Binder design against the archaeal DNA-binding protein L0665_10525

The target is DNA-binding protein L0665_10525 from Archaea, or possibly one domain of it.

Target sequence: MGDDELNELRRRRMEDIQRQQQQQGAMDEEMARQRQQQDAQIHMVLMQILEPEARERLNTIKLTRPEFAQSVEKQLIILAQSGRLRGKISDEMFKGLLAQLTPQKKDYKITRK

Starting minibinder sequence: SLEARLTEAMEDILDELAEAFKKKNPGDKRAKKRAKELKKMAKKAKFSESDVAEARSVVDSVEESGDYGEEAVRSAFGQMMTIIVAAH

A model of the two together, with the target as the first chain:
Amino acid sequence: MGDDELNELRRRRMEDIQRQQQQQGAMDEEMARQRQQQDAQIHMVLMQILEPEARERLNTIKLTRPEFAQSVEKQLIILAQSGRLRGKISDEMFKGLLAQLTPQKKDYKITRK
Amino acid sequence: SLEARLTEAMEDILDELAEAFKKKNPGDKRAKKRAKELKKMAKKAKFSESDVAEARSVVDSVEESGDYGEEAVRSAFGQMMTIIVAAH
């Protein structure tokens, strides 16, 4: 079975991987491996759009609150894919993003001033 | 000026989003708090008309989904934050 390829790996659409899965169970294994590689590439891009301090903060969140980290990564992916970023996200701006994504409860007891 | 009007439009959209969530969750001040924080940051950004259009689409998406739960509020204001971050 010959392989199909497109113009380039970086802009290749996920549909090409899905279209190629019409074949055998062997393609299921290769598809799973390529999905893992794509996830790793996305993760590297996410890390590259954060300044070092923000990267460390995200890594800590991934270890301590993995479900919250997924919400944060989803928003960072949207931002990265928009193509509107001019530079890396500073830790100050990242903390602002985290504050918007953080579950809030009625916190009148915590906010004293 | 155009810059001032676009910033004012963004602030109005943030207020509109917060009111939509408040209307469905009376007595819950959390959406207004989120909008207040984002308005402070919006005053420091330079928005385009496309930024304002994207912000309006966030409000429209919330209305279309009908989901005013806690995850929806975080997602909607998170999307607004990403628009504001990109405009800095």

Every structure described here, and every gain, loss or lack of effect, is a computed estimate rather than a measurement.

Q: Binder residue R74, in helix 4, rests against the target's P103. Predict the effect of R74F on complex formation.

A: Complex formation is predicted to be disfavoured, and the starting design remains the best so far. The variant has no reliable modelled pose. One possibility is that a wholly nonpolar ring suits this spot beside a target loop poorly.

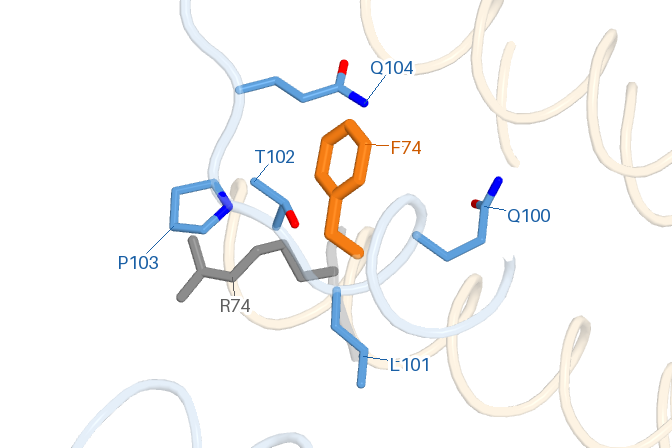
R74F is overlaid on the earlier pose near target residues Q100 to Q104, with the old side chain gray, the new one orange and the target's residues blue. These views use one predicted model apiece and draw its polar contacts as dashes; the discussion ignores those that don't recur across predictions.

Q: R34, in binder helix 2, hydrogen bonds to the backbone of the target's Q100 and T102 and lies against Q100 and Q104. G78, in helix 4, grazes the target's Q75 and L101. Are R34P and G78N together predicted to favour binding or disfavour it?

A: Neither, it seems, so they are not kept. P34 only brushes Q100 and Q104, while N78 hydrogen bonds to Q100. The binder shifts, gaining contacts with the target's E92 and R86 and losing others at Q100, P103 and Q104. The gains may offset the losses.

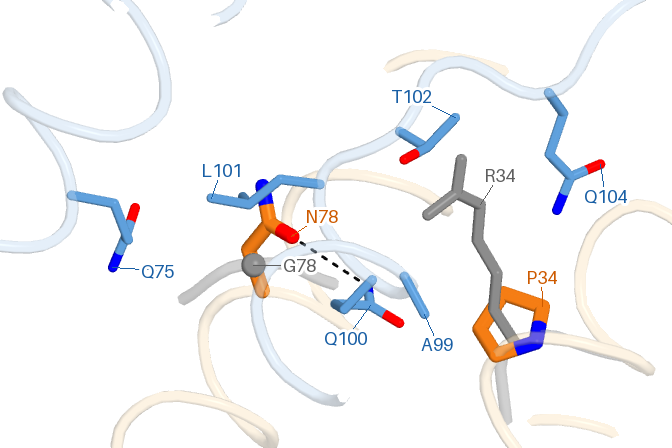
R34P and G78N are shown with target residues Q75, Q100, T102 and Q104.

Q: The next step pairs R34L, at the arginine that bonds to the target's backbone, with S75T, at a helix 4 serine with no lasting target contact. Would the pair tighten or loosen the predicted grip?

A: Loosen it, and the pair is discarded. No dependable pose emerges. Leucine's side chain cannot hydrogen bond, which makes it a suspect, but this step alone cannot separate the substitutions.

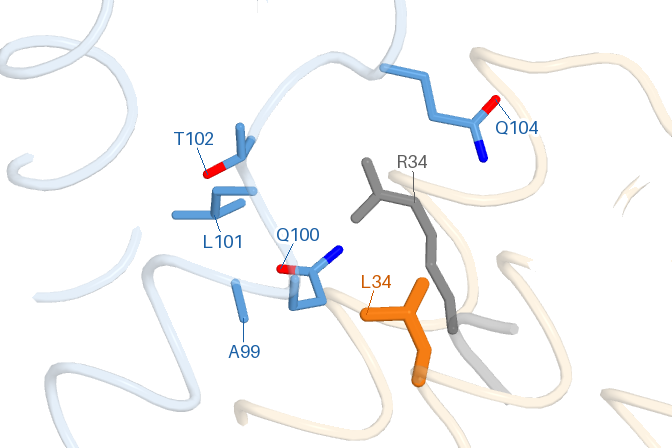
R34L is shown beside target residues Q100, T102 and Q104.

Q: Now R34L alone replaces that arginine beside the target's Q100 and T102. Would dropping this variant from a test panel mean missing a better binder?

A: No, drop it; predicted binding declines, again without a trustworthy pose. R34L is therefore harmful without S75T. A branched, greasy side chain probably fits badly among the glutamines and backbone carbonyls here.

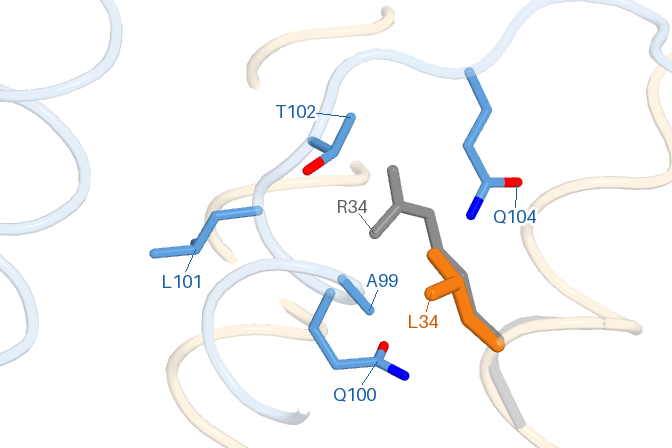
R34L is overlaid on the earlier pose beside target residues Q100, T102 and Q104.

Q: R34Q puts a neutral amide in place of the same arginine and its bonds to the target's backbone. Predict the effect on complex formation.

A: It is predicted to be essentially unaffected, so R34 stays. Q34 lies against Q100 without those hydrogen bonds. The pose moves, losing contacts at the target's G96, P103 and Q104 and adding others at E92 and Q75. The arginine's bonds seem dispensable, so their loss alone cannot explain the leucine result.

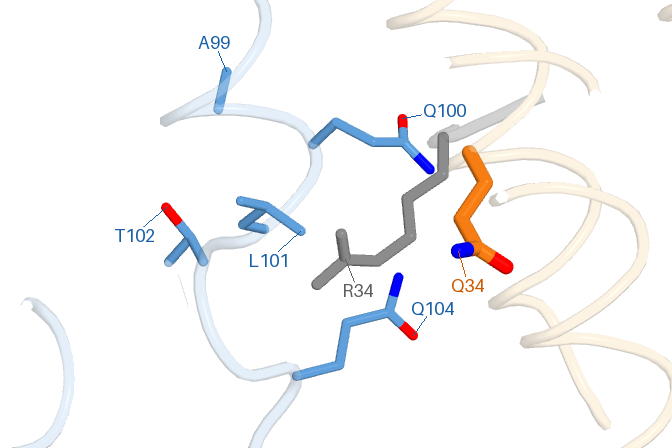
R34Q is shown with target residues Q100, T102 and Q104.

Q: E54, in binder helix 3, forms a salt bridge with the target's R84, and T82, in helix 4, sits against the target's L79. Do E54Q and T82K together favour or disfavour predicted binding?

A: Apparently neither, and they are left behind. Q54 still hydrogen bonds to R84. K82 keeps the L79 contact and hydrogen bonds to the target's Q75, while the binder's K44 meets the target's E92. The new contacts may compensate for the lost charge pairing.

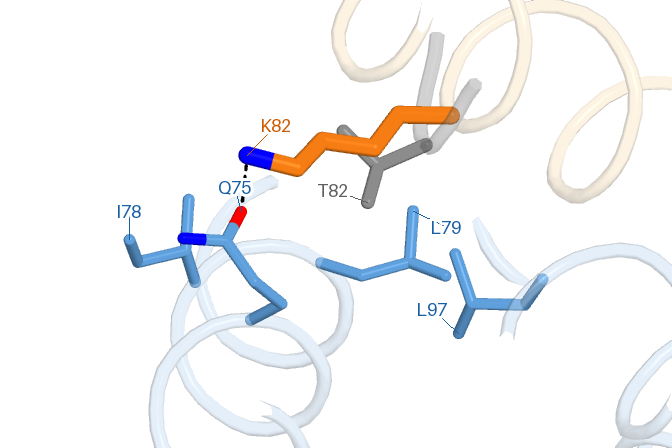
T82K is shown among target residues Q75, I78, L79 and L97.

Q: R30, in binder helix 2, leans on the target's Q104 and hydrogen bonds to its backbone. Would R30M tighten or loosen the modelled grip?

A: Neither, likely, so R30 is retained. M30 still touches Q104, although the hydrogen bond goes, as does R34's contact with that residue. This suggests that the bond adds little and that another long side chain can serve.

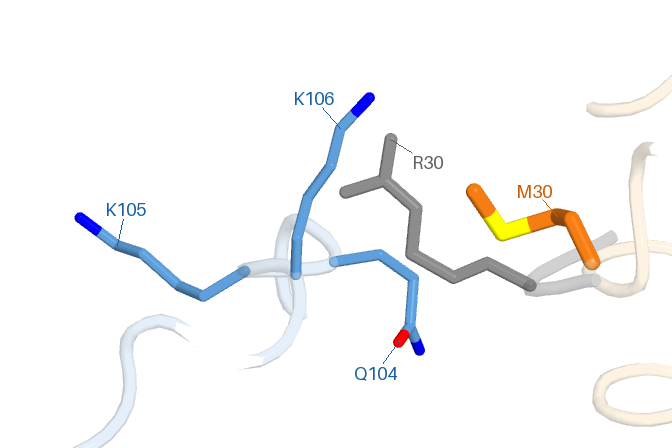
R30M is shown near target residues Q104, K105 and K106.

Q: R34K exchanges the binder's backbone-bonding arginine for lysine, and S75T changes the serine that has no regular target partner. Would skipping this pair mean missing a better binder?

A: No, it is predicted to bind about the same and is not adopted. K34 lies against the target's Q100 and bonds to its backbone, while T75 makes no lasting contact. Elsewhere, contacts form at the target's E92, Q75 and L101 and lapse at G96, P103 and Q104. Since S75T also accompanied R34L, the comparison suggests that lysine's long, charged chain suits this site better than leucine.

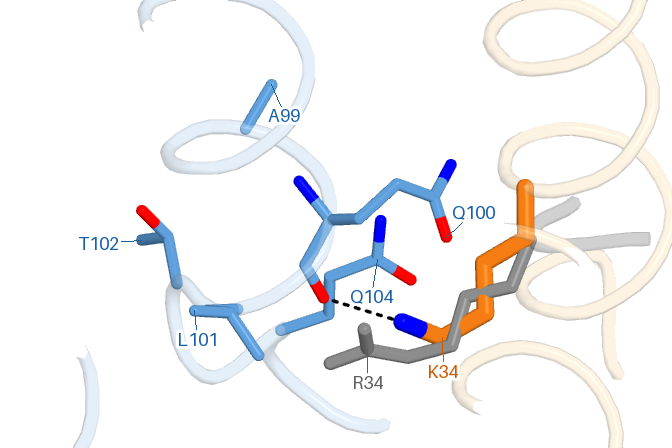
R34K is shown with target residues Q100, T102 and Q104.

Q: In binder helix 4, F77 skims the target's Q100 and T82 touches its L79. Predict the outcome of F77K with T82Q for complex formation.

A: Complex formation is predicted to be disfavoured, and both are rejected. The binder cannot be placed with confidence. Trading an aromatic ring for a charge might disturb the packing of helix 4, but neither substitution is tested alone.

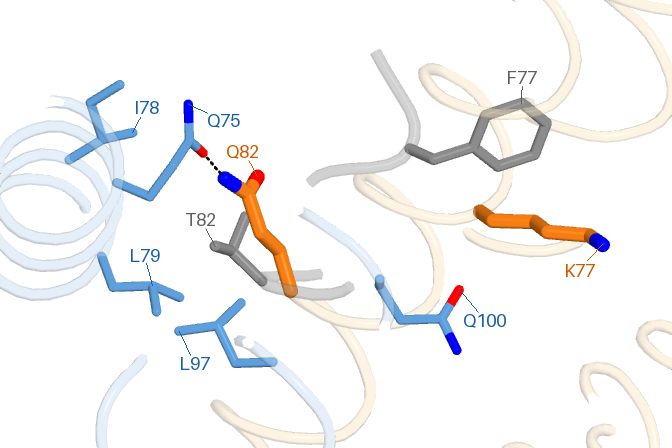
T82Q and F77K are shown with target residues Q75, L79, L97 and Q100.

Q: The binder's R74, which rests on the target's P103, now becomes tyrosine. Is R74Y expected to favour binding or disfavour it?

A: Neither, it appears, and the best design so far is unchanged. Y74 settles against the target's L101 instead. The binder's D51 gains a salt bridge to the target's R86, and R34 trades its T102 bond for another to Q100. Tyrosine differs from phenylalanine only by a hydroxyl, so a polar tip may matter here, though no hydrogen bond from Y74 confirms it.

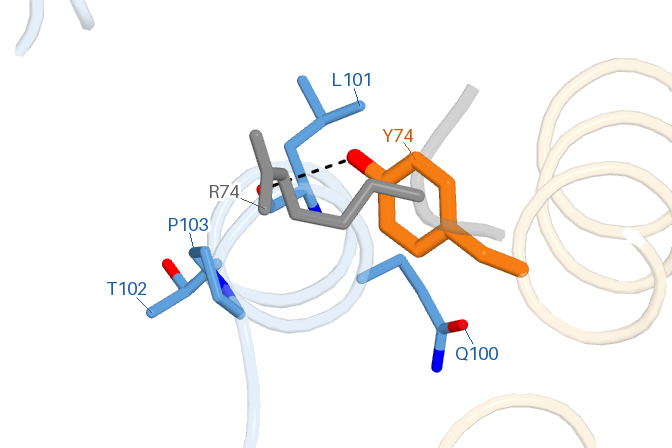
R74Y is shown beside target residues Q100 to P103.

Q: E70, in binder helix 4, lightly touches the target's P103 and Q104, and H88, at the binder's C-terminus, lies against the target's M93. Would E70A with H88F tighten or loosen the predicted grip?

A: Loosen it, so neither is carried forward. No credible pose is found. The earlier contacts do not explain this, since E70 hardly engages the target and phenylalanine ordinarily sits well against methionine.

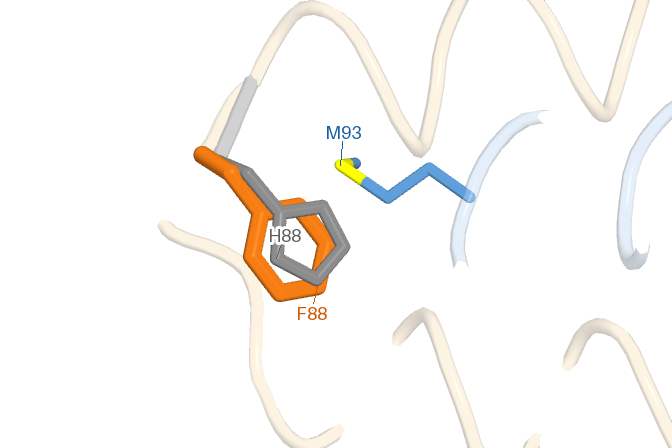
H88F is overlaid on the earlier pose next to the target's M93.

Q: T82L changes the binder threonine that touches the target's L79, and H88Q changes the histidine on the target's M93. Would leaving this pair out mean missing a better binder?

A: Yes, keep it; it is predicted to bind better and becomes the best design so far. L82 now packs against the target's L97, and Q88 stays on M93. The binder's M41 reaches the target's E92, and R34 swaps its T102 bond for another to Q100. Leucine is a natural partner for L97 and favours a helix more than threonine does, but the credit belongs to the pair.

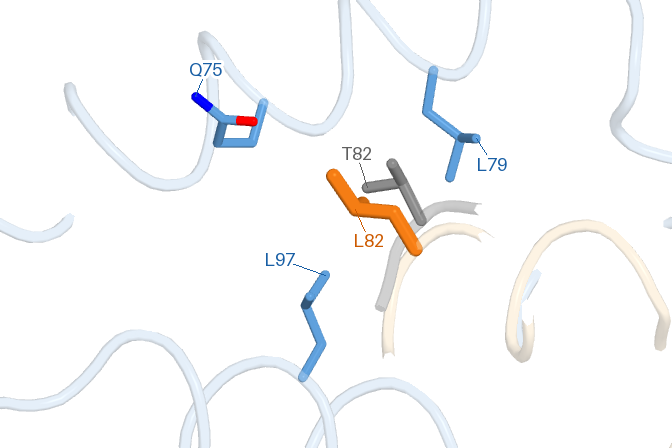
T82L is shown with target residues Q75, L79 and L97.

Q: In the design carrying T82L and H88Q, M41 of helix 2 contacts the target's E92 and M93. Predict the effect of M41H on complex formation.

A: Complex formation is predicted to be favoured, and M41H joins the best design so far. H41 keeps only the M93 contact, so the contacts do not explain the gain. A compact, partly polar ring may suit the boundary between a methionine and a glutamate.

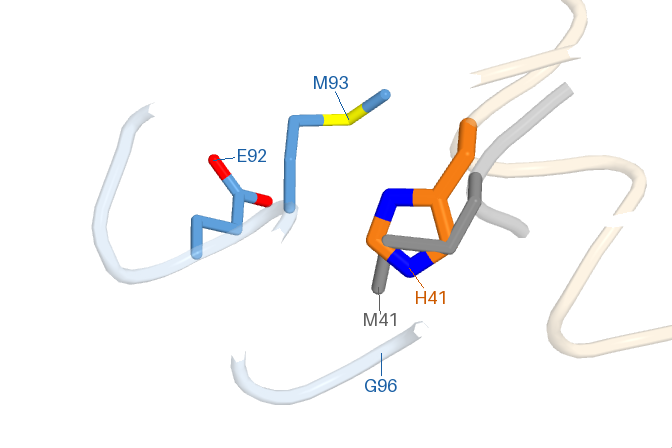
M41H is shown near target residues E92, M93 and G96.

Q: In that updated design, V85 of binder helix 4 nestles against the target's I89 and M93. Does V85I favour or disfavour predicted binding?

A: It favours it by a wide margin and is carried forward. I85 has the same partners, while the binder's R30 now packs against the target's Q104, and R34 and F77 against Q100. The extra carbon probably fills the hydrophobic patch more snugly, which may seat the rest of the binder better.

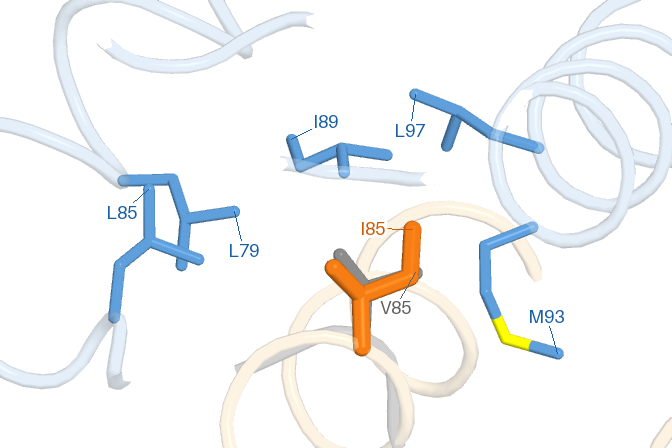
V85I is shown among target residues L79, L85, I89, M93 and L97.

Q: With I85 in place, L38 of binder helix 2 lies against the target's Q100. Would L38F tighten or loosen the modelled grip?

A: Loosen it greatly, so L38 stays. The variant yields no convincing pose. The binder's R34 and F77 already flank Q100, and there may be no room for a larger, rigid ring.

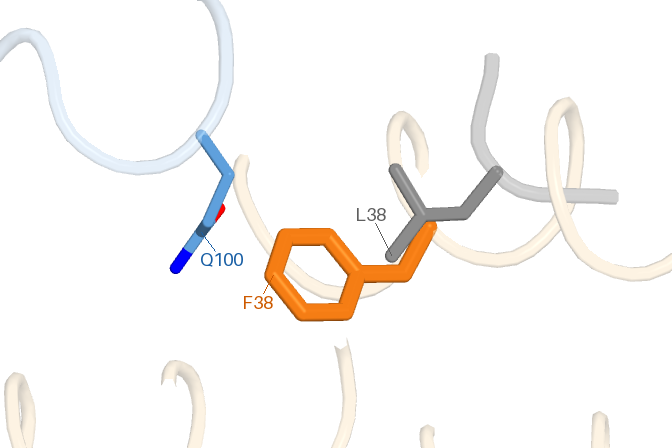
L38F is shown next to the target's Q100.

Q: The binder's R34 hydrogen bonds to the backbone and side chain of the target's Q100 and touches Q104, while F77 also rests on Q100. Would passing over R34M with F77L mean missing a better binder?

A: No, drop it; predicted binding falls sharply and the pose becomes uncertain. Removing both a polar partner and an aromatic surface may leave Q100 poorly supported, although the share due to each substitution is unknown.

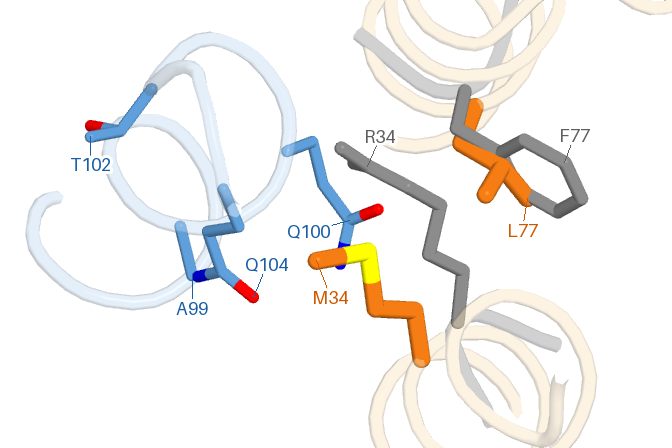
R34M and F77L are shown with target residues A99, Q100, T102 and Q104.

The best design overall carries M41H, T82L, V85I and H88Q. It has a confidently modelled interface and is predicted to bind far better than the starting design.

Final sequence: SLEARLTEAMEDILDELAEAFKKKNPGDKRAKKRAKELKKHAKKAKFSESDVAEARSVVDSVEESGDYGEEAVRSAFGQMMLIIIAAQ

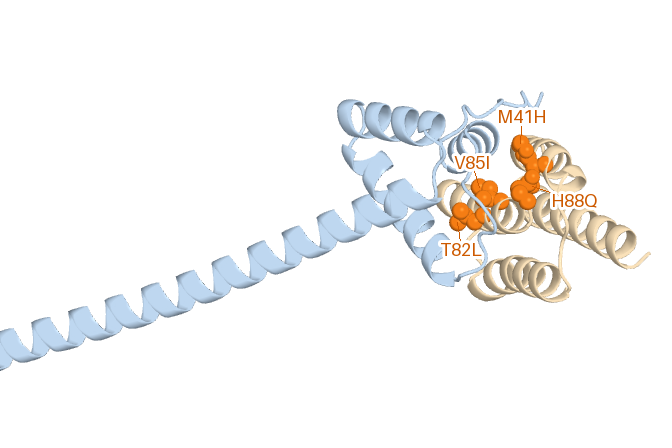
The final complex is shown with the target pale blue, the binder pale orange and the side chains that differ from the start as orange spheres.

Against this target, the predictions favour close hydrophobic packing from binder helix 4 onto the target's I89, M93 and L97. Isoleucine at binder position 85 gives the clearest gain, alongside M81 and L82, although L82 is only tested together with Q88. Histidine is preferred to methionine at position 41, beside the target's M93.

The target's Q100 is the other focus, held by the binder's R34, L38 and F77. The predictions favour a long polar side chain at 34, with glutamine or lysine a tolerable replacement for arginine, along with leucine at 38 and phenylalanine at 77. Around the edges, the binder's D51 and E54 pair with the target's R84, and its K44 with E92. Position 74 accepts arginine or tyrosine, and position 30 arginine or methionine.

The predictions argue against leucine at 34 and phenylalanine at 38 or 74. They also disfavour F77K with T82Q, E70A with H88F, and R34M with F77L, though only as pairs.